# Interface edits in a nanobody designed against 4a-hydroxytetrahydrobiopterin dehydratase

The target was 4a-hydroxytetrahydrobiopterin dehydratase from Alphaproteobacteria.

Target sequence: MDPICEACLETADPADQKDIDAFTASSKEWMLVVEDNTPKLTKVYKFANFEEAQDYTNKVSRLAEDVGHHPVIVLQWGSVQVTWWSHKIKNIHPLDLILAERCDLAYAETKQIQV

Starting nanobody (numbered sequentially along the chain): QVQLVESGGGPVEAGGSLRLSCAASGRALAIFYMAWFRQAPGKEREFLSVLRMIGSTTSIADSVKGRFTMSRDPAKITVYLQMNGLKPEDTAVYYCAASSDSRLESYSSPEGYDDWGQGTQVTVSS

Predicted structure:
Amino acid sequence: MDPICEACLETADPADQKDIDAFTASSKEWMLVVEDNTPKLTKVYKFANFEEAQDYTNKVSRLAEDVGHHPVIVLQWGSVQVTWWSHKIKNIHPLDLILAERCDLAYAETKQIQV
Amino acid sequence: QVQLVESGGGPVEAGGSLRLSCAASGRALAIFYMAWFRQAPGKEREFLSVLRMIGSTTSIADSVKGRFTMSRDPAKITVYLQMNGLKPEDTAVYYCAASSDSRLESYSSPEGYDDWGQGTQVTVSS
């Protein structure tokens, strides 16, 4: 696929805690959680139905494919949970913050199309 | 590979305003810094402004502080340079630049940027 994925390098530096704190402070629905000693960013998005949630899931999947870095996505009727972290560094990479922000933009786009 | 396309340049009268745009495409989600530079004929590229994508924080060169403002479109990988109070000495080719270095240290140096647009001409007449 794409050879350039900075978050995929074992030697990549994790995101500064100040940047993570600023992001979650301004984007309060994003939560920093720790699972298996690995910090991760997670958010649950709400939708009117499954089709809308599925459409959003496809947008997130496209973002992930475009950069070669992928989240965990849990698609349910009326909701999608998206979780970002870097497996290689077992931490949050600066790219995870960028992608989390793009997920919010994709959500806004999905809600406008369904209006 | 990232492509950067500037737009919004052109002729303008002294004292006027222009808004430059730079749209990023390709592998643009990995851009951590976007900057504006300009180059007048026979001169080195001059740093004007930089935006750090994480947090959307900006820095601007003292020479244009108070007249130029950098911003981004939160819905796109697009940055803007709002230029007010334009003077003939602002005549130059304006370049958009991007860096995929998440810890860029020397943001005012052209050497820190991996990708550049083709530039857009701004010509300020008296």
């Amino acid at each position: 696929m794409d050879p350039i994925c900075e978050a995929c390098l074992e030697t990549a530096d994790p995101a500064d805690q100040k940047d993570i704190d600023a992001f979650t402070a301004s984007s309060k629905e994003w939560m920093l959680v720790v699972e298996d000693n690995t910090p991760k960013l997670t958010k649950v998005y709400k939708f009117a139905n499954f089709e809308e949630a599925q459409d959003y899931t496809n947008k997130v999947s496209r973002l992930a494919e475009d950069v070669g870095h992928h989240p965990v996505i849990v698609l349910q009727w009326g909701s999608v949970q998206v979780t970002w972290w870097s497996h290689k560094i077992k931490n949050i990479h600066p790219l995870d913050l960028i992608l989390a922000e793009r997920c919010d933009l994709a959500y806004a786009e999905t809600k406008q199309i369904q209006v | 590979q990232v492509q950067l396309v500037e737009s919004g340049g052109g002729p303008v009268e002294a004292g006027g305003s222009l808004r430059l745009s730079c749209a990023a495409s390709g592998r643009a989600l990995a851009i951590f810094y976007m900057a504006w530079f300009r180059q007048a004929p026979g001169k080195e590229r001059e740093f004007l402004s930089v935006l750090r994508m994480i947090g959307s924080t900006t820095s601007i060169a003292d020479s244009v502080k108070g007249r130029f403002t950098m911003s981004r479109d939160p819905a796109k990988i697009t940055v803007y340079l709002q230029m007010n109070g334009l003077k003939p000495e602002d005549t130059a080719v304006y370049y958009c630049a991007a860096s995929s270095d998440s810890r860029l240290e020397s943001y005012s140096s052209p050497e820190g940027y991996d990708d550049w647009g083709q530039g857009t001409q701004v010509t300020v007449s008296s």

All structures and binding changes came from computational modelling of the interface, not from measurement.

## L29T + I54F + S102M

The L29T + I54F + S102M mutant ranked far lower than the starting nanobody, which remained the parent sequence. In the parent, CDR1 residue L29 lay against target V67 and R102, CDR2 residue I54 against target D19, P94 and I98, and CDR3 residue S102 against target P94. The mutant could not be placed reliably. Threonine may have weakened one nonpolar contact while the larger side chains crowded others, but these effects were not separable.

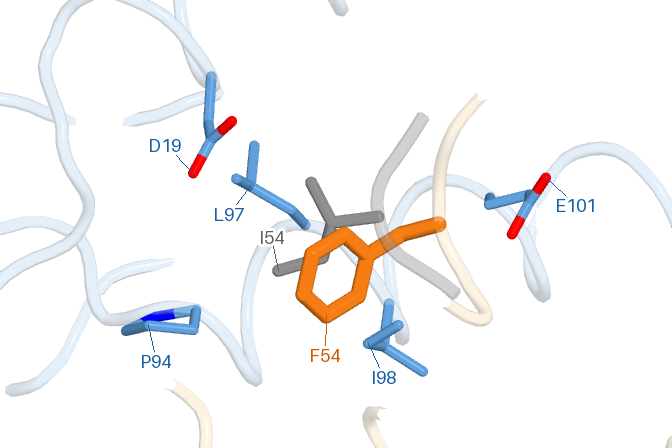
I54F overlaid on the parent pose, with the old side chain gray, the new one orange and target D19, P94, L97, I98 and E101 blue. Throughout, dashed lines are the polar contacts of just the one model drawn; the text counts only contacts that most of the models share.

## R52Y + S102V + R103N

Predicted binding was greatly reduced by R52Y + S102V + R103N. Binder R52 in CDR2 and R103 in CDR3 had formed salt bridges with target D19 and D13, respectively. Both became neutral, while a branched valine replaced the serine beside target P94. Lost charge pairing was a plausible cause, although no dependable model of the complex emerged.

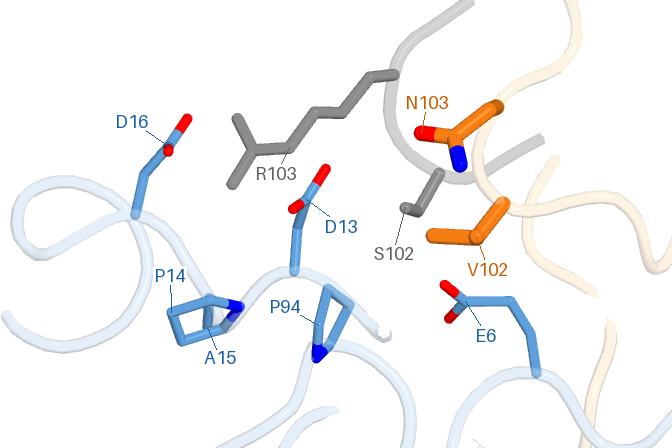
S102V and R103N with target E6, D13, D16 and P94.

## L29D + S102D + R103G

L29D + S102D + R103G was predicted to impair binding severely. The edits put carboxylates where the binder had touched the nonpolar target residues V67 and P94, and removed the arginine paired with target D13. Burying a charge is generally costly, and acidic target residues nearby may have added repulsion. The new contacts were too uncertain to assess.

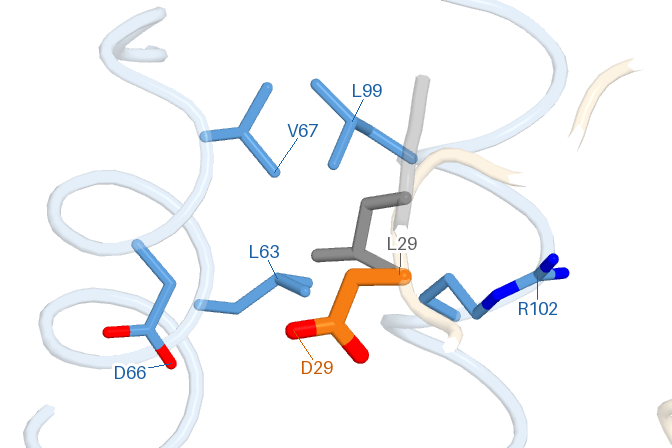
L29D with target L63, D66, V67 and R102.

## F32I + R52Y

With F32I + R52Y, the nanobody ranked much lower than the parent sequence. The ring of F32 in CDR1 had covered a hydrophobic helical patch formed by target P94, L95 and I98. Isoleucine offered a smaller surface, and tyrosine could not reproduce the salt bridge from binder R52 to target D19. Either loss could have mattered, and the mutant had no well-defined binding mode.

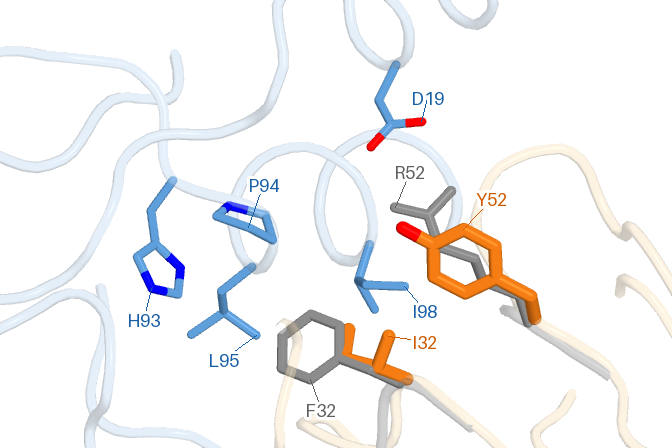
F32I and R52Y superimposed on the parent pose, with target D19, P94, L95 and I98.

## I31V + F32Y + S102N

The I31V + F32Y + S102N mutant ranked lower. Valine shortened a CDR1 side chain that had only grazed target I98, tyrosine added a hydroxyl to the ring on target P94, L95 and I98, and asparagine enlarged the polar group beside target P94. The added polar atoms may have lacked partners, but the predicted placement was too doubtful to show this.

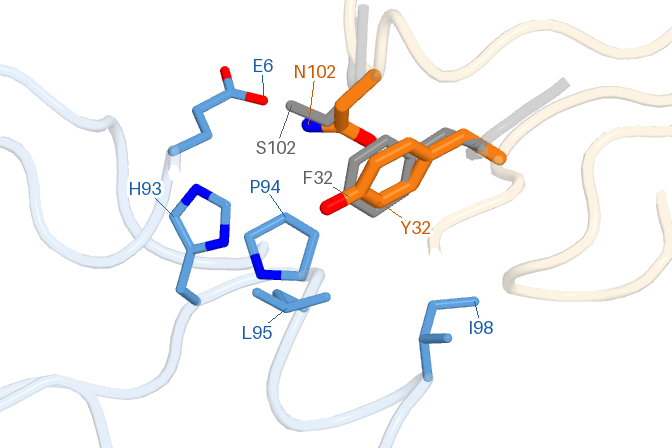
F32Y and S102N with target E6, P94, L95 and I98.

## I54Y + S102M

I54Y + S102M sharply reduced predicted binding. Both original binder residues had rested on target P94, with I54 also reaching target D19 and I98. No trustworthy complex was obtained. As in the first mutant, an aromatic residue at binder position 54 accompanied methionine at 102, so crowding was plausible but could not be assigned to either edit.

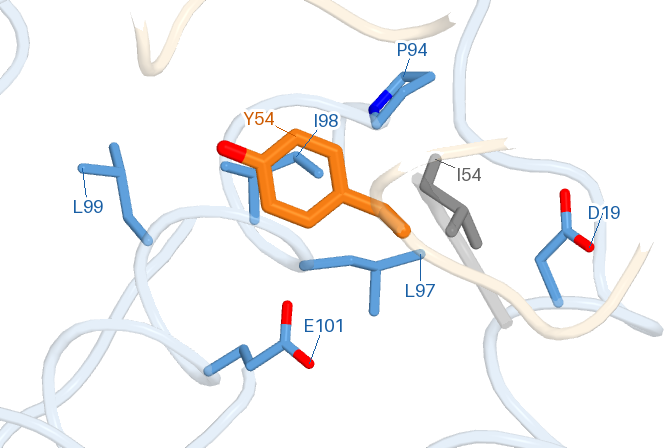
I54Y laid onto the parent pose, with target D19, P94, L97 and I98.

## R27K + M53I

Predicted binding was essentially unchanged by R27K + M53I. In CDR1, R27 had hydrogen-bonded to the backbone of target D66 and V67, whereas the lysine lay against target loop residue I4. In CDR2, I53 made fuller contact with target I98 than methionine had. The hydrogen bonds were perhaps dispensable, or their loss was offset by the new packing. Neither edit was retained.

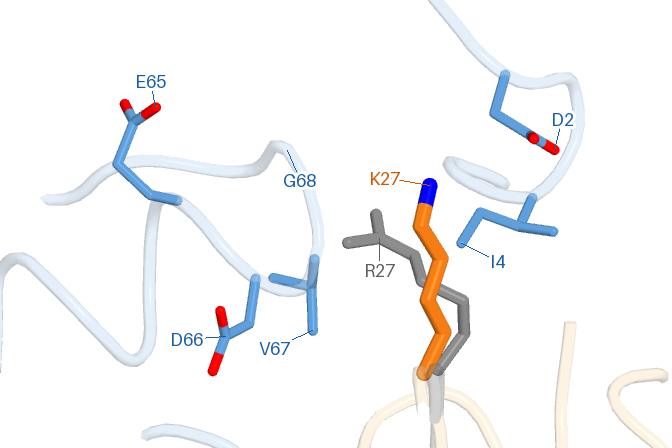
R27K with target I4, E65, D66 and V67.

## L29V + I54G + R103Y

L29V + I54G + R103Y ranked far below the parent sequence. Valine shortened the binder's reach toward target V67 and R102, glycine deleted the side chain lying on target D19, P94 and I98, and tyrosine removed the charge paired with target D13. The mutant's orientation was unresolved, so reduced packing and charge pairing remained an inferred explanation.

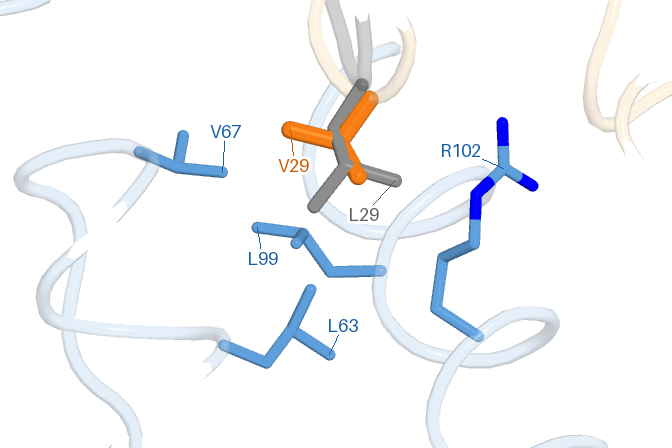
L29V with target L63, V67, L99 and R102.

## M53F + S100Q + D101R

M53F + S100Q + D101R was predicted to improve binding, and this mutant became the parent sequence. Binder M53 had brushed target I98, and F53 made similarly light contact with target I98 and E101. In CDR3, neither S100 nor Q100 engaged the target consistently, while R101 just reached target E6, which the aspartate had not. Elsewhere, framework I77 gained packing against target R102, and binder R103 lost its salt bridge to target D13.

These contacts did not clearly explain the gain. Exchanging a negative charge for a positive one near acidic target residues may have helped, but no edit was tested alone.

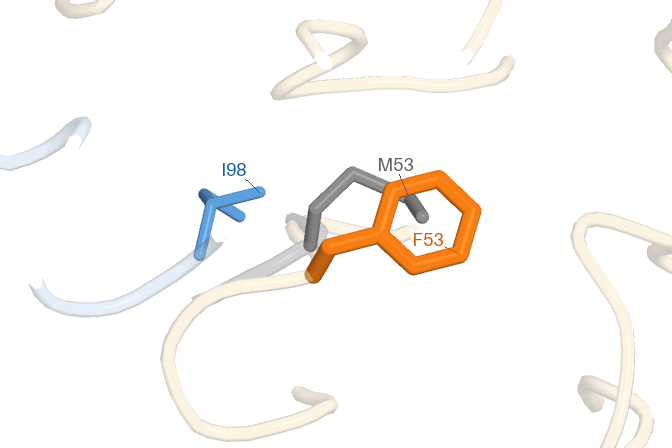
M53F with target I98.

## L29F + F32H + I54V

Relative to the new parent sequence, L29F + F32H + I54V reduced predicted binding. Binder F29 kept the leucine's contacts with target L63 and R102 and added a backbone hydrogen bond to the latter, but gave up target V67, which binder A30 now touched. Binder H32 retained target L95 and I98 but lost P94. Binder V54 retained target D19 and I98 but lost P94 and L97. Thinner coverage of this hydrophobic helix probably outweighed the gains.

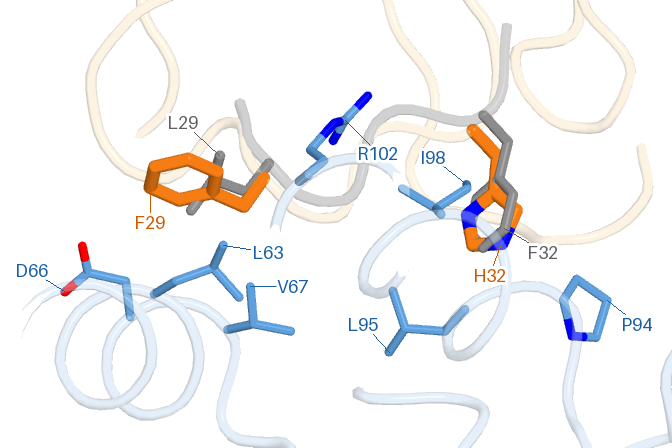
L29F and F32H with target L63, V67, P94, I98 and R102.

## L29W + I31P + F32W

A large drop in predicted binding followed L29W + I31P + F32W. Tryptophans replaced the leucine against target L63, V67 and R102 and the phenylalanine on target P94, L95 and I98. Proline replaced a residue that had lightly touched target I98 and R102. Extra bulk and a constrained backbone may have distorted CDR1, although the model gave no credible arrangement to inspect.

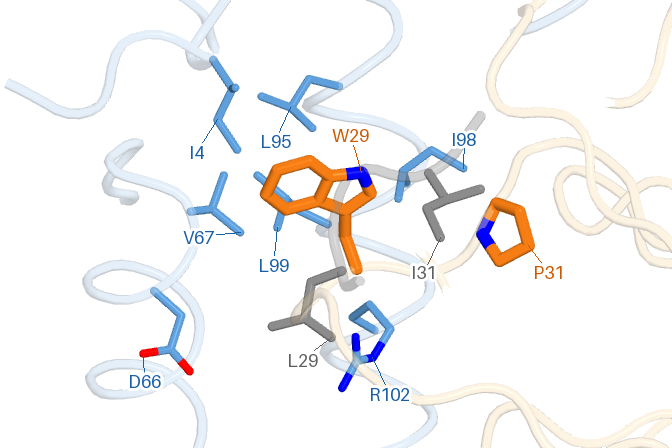
L29W and I31P with target V67, L95, I98 and R102.

## A30S + S102Y

The A30S + S102Y mutant ranked far higher, and both edits were carried into the parent sequence. Binder S102 had touched target P94 and hydrogen-bonded to target E6. Y102 kept the P94 contact and extended across target A15, D16 and D19, hydrogen-bonding to the D16 backbone and to D19. Tyrosine appeared to suit this junction of loop and helices by offering both a broad ring and a polar tip. Binder position 30 stayed peripheral, its faint contacts moving from target V67 and L95 to L95 and I98.

The nanobody also shifted. Its I31 gained a backbone hydrogen bond to target R102, and framework A75 met target A108 and E109, while binder F32 left target L95 and binder I54 left target P94. The contacts suggested a larger role for the tyrosine, but the two edits were not separated.

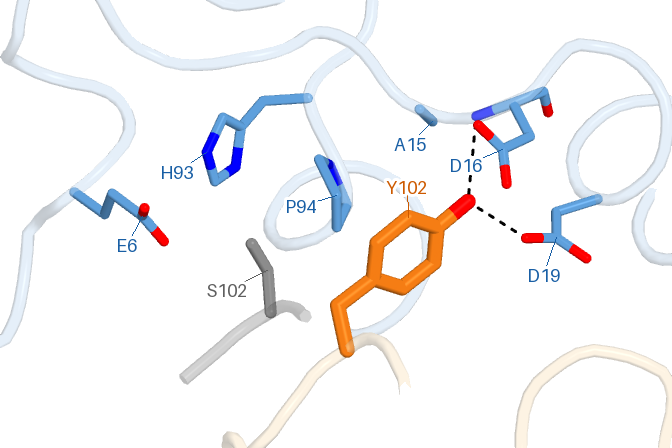
S102Y with target E6, A15, D16, D19 and P94.

## Y102G + R103G

Y102G + R103G was predicted to impair binding strongly. The tyrosine's network around target D16 and D19 gave way to a backbone hydrogen bond from G102 to target E6. Binder R103 had formed a salt bridge with target D16, whereas G103 made no lasting contact. As the nanobody moved, its I54 regained target P94, but its L29 lost packing on target R102 and its A75 left target A108 and E109. Missing side chains and a more flexible CDR3 could both have contributed.

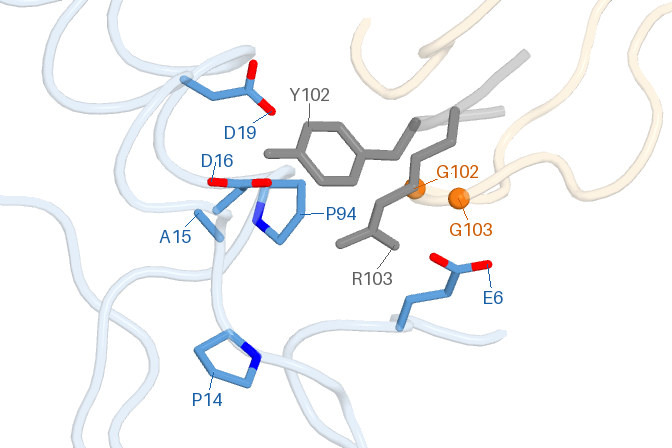
Y102G and R103G with target E6, A15, D16, D19 and P94.

## S30E + G55K + Y102F

Predicted binding was much reduced in the S30E + G55K + Y102F mutant. Long, charged side chains replaced binder S30, which had skimmed target L95 and I98, and CDR2 residue G55, which had skimmed target A22 and S26. Phenylalanine kept the ring at binder position 102 but lacked the hydroxyl for hydrogen bonding near target D16 and D19. With three edits and no reliable structure, the hydroxyl's own contribution remained unknown.

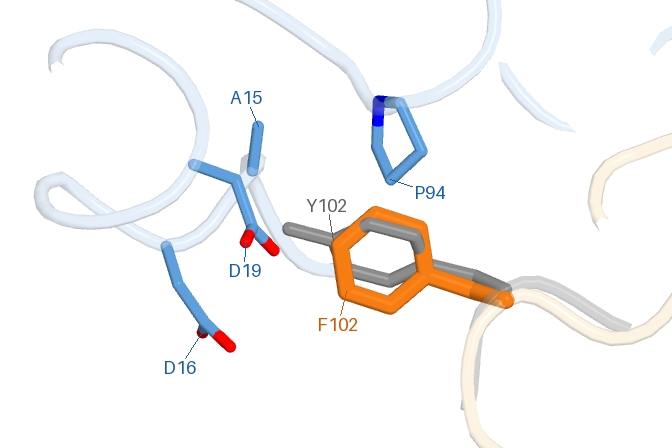
Y102F overlaid on the parent pose, with target A15, D16, D19 and P94.

## F32P + F53L + G55D

F32P + F53L + G55D ranked far lower than the parent sequence. Proline removed the binder's ring from target P94 and I98, leucine replaced a residue in marginal contact with target I98, E101 and R102, and aspartate added charge near target A22 and S26. Lost packing or altered loop shapes may have been responsible, but the mutant could not be positioned with confidence.

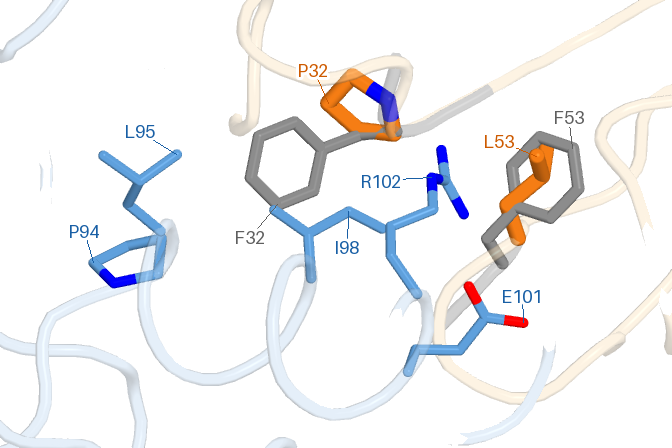
F32P and F53L placed on the parent pose, with target P94, I98, E101 and R102.

## F32L + R103H

The pair F32L + R103H greatly reduced predicted binding. Binder L32 still touched target I98 but no longer P94, and H103 made a hydrogen bond to target D16 in place of the salt bridge. The pose changed: binder I54 regained target P94, but binder L29 left target L63, and both L29 and I31 lost their backbone hydrogen bonds to target R102. The ring, the charge or both apparently helped to maintain the parent's orientation.

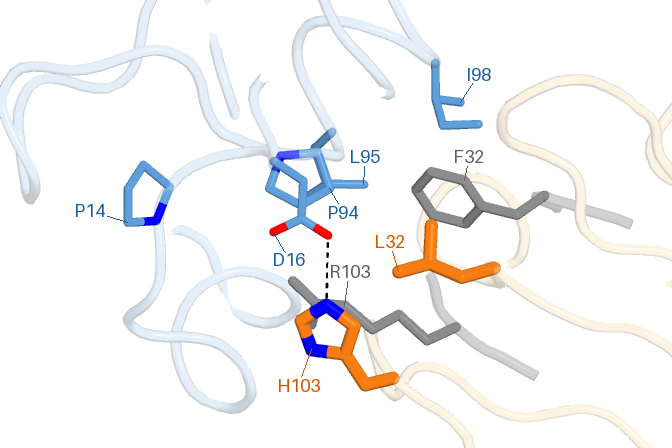
F32L and R103H with target D16, P94, L95 and I98.

## I31V + Y102S

I31V + Y102S ranked much lower and was not retained. Binder S102 returned to hydrogen bonding with target E6 and kept target P94, abandoning the tyrosine's contacts with target A15, D16 and D19. Binder V31 lost the backbone hydrogen bond to target R102, as did binder L29, and framework A75 left target A108 and E109. In the shifted pose, binder F32 and I54 regained target L95 and P94, respectively. This reversal occurred with binder S30 still present, supporting the importance of Y102, although I31V may have shared in the loss.

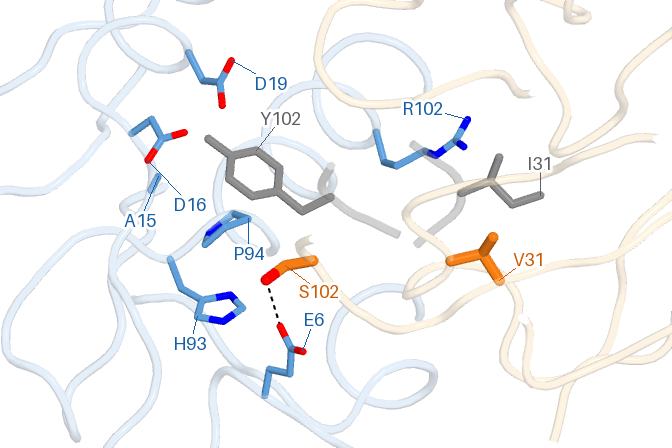
Y102S and I31V with target E6, D16, D19, P94 and R102.

## A30S + M53F + S100Q + D101R + S102Y

The best design combined A30S + M53F + S100Q + D101R + S102Y. It ranked far higher than the starting nanobody, and its interface was predicted with confidence.

Final sequence: QVQLVESGGGPVEAGGSLRLSCAASGRALSIFYMAWFRQAPGKEREFLSVLRFIGSTTSIADSVKGRFTMSRDPAKITVYLQMNGLKPEDTAVYYCAASQRYRLESYSSPEGYDDWGQGTQVTVSS

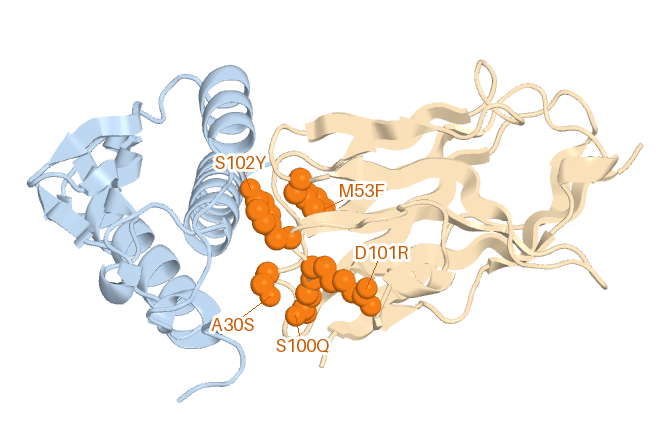
The final complex, with the target pale blue, the binder pale orange and the side chains that differ from the start as orange spheres.

The predictions favored a hydrophobic core of binder L29 on target L63, V67 and R102, binder F32 on target P94 and I98, and binder I54 on target D19, L97 and I98. Backbone hydrogen bonds from binder L29 and I31 to target R102 supported this core, and framework A75 and I77 extended the packing. Around it, binder arginines R52, R72 and R103 paired with target D19, E101 and D16, respectively, although R72 also lay near the like charge of target R102.

Every mutant that altered binder L29, F32, I54, R52, R103 or Y102 ranked lower, though each carried several edits. With that caveat, the predictions argued against resizing the core residues, making them polar, neutralizing those arginines, or putting glycine or proline at contact positions. They favored medium aliphatic side chains at binder positions 29 and 54, phenylalanine at 32, positive charges facing the target's acidic residues, and a tyrosine at 102 able both to pack and to hydrogen-bond around target D16 and D19.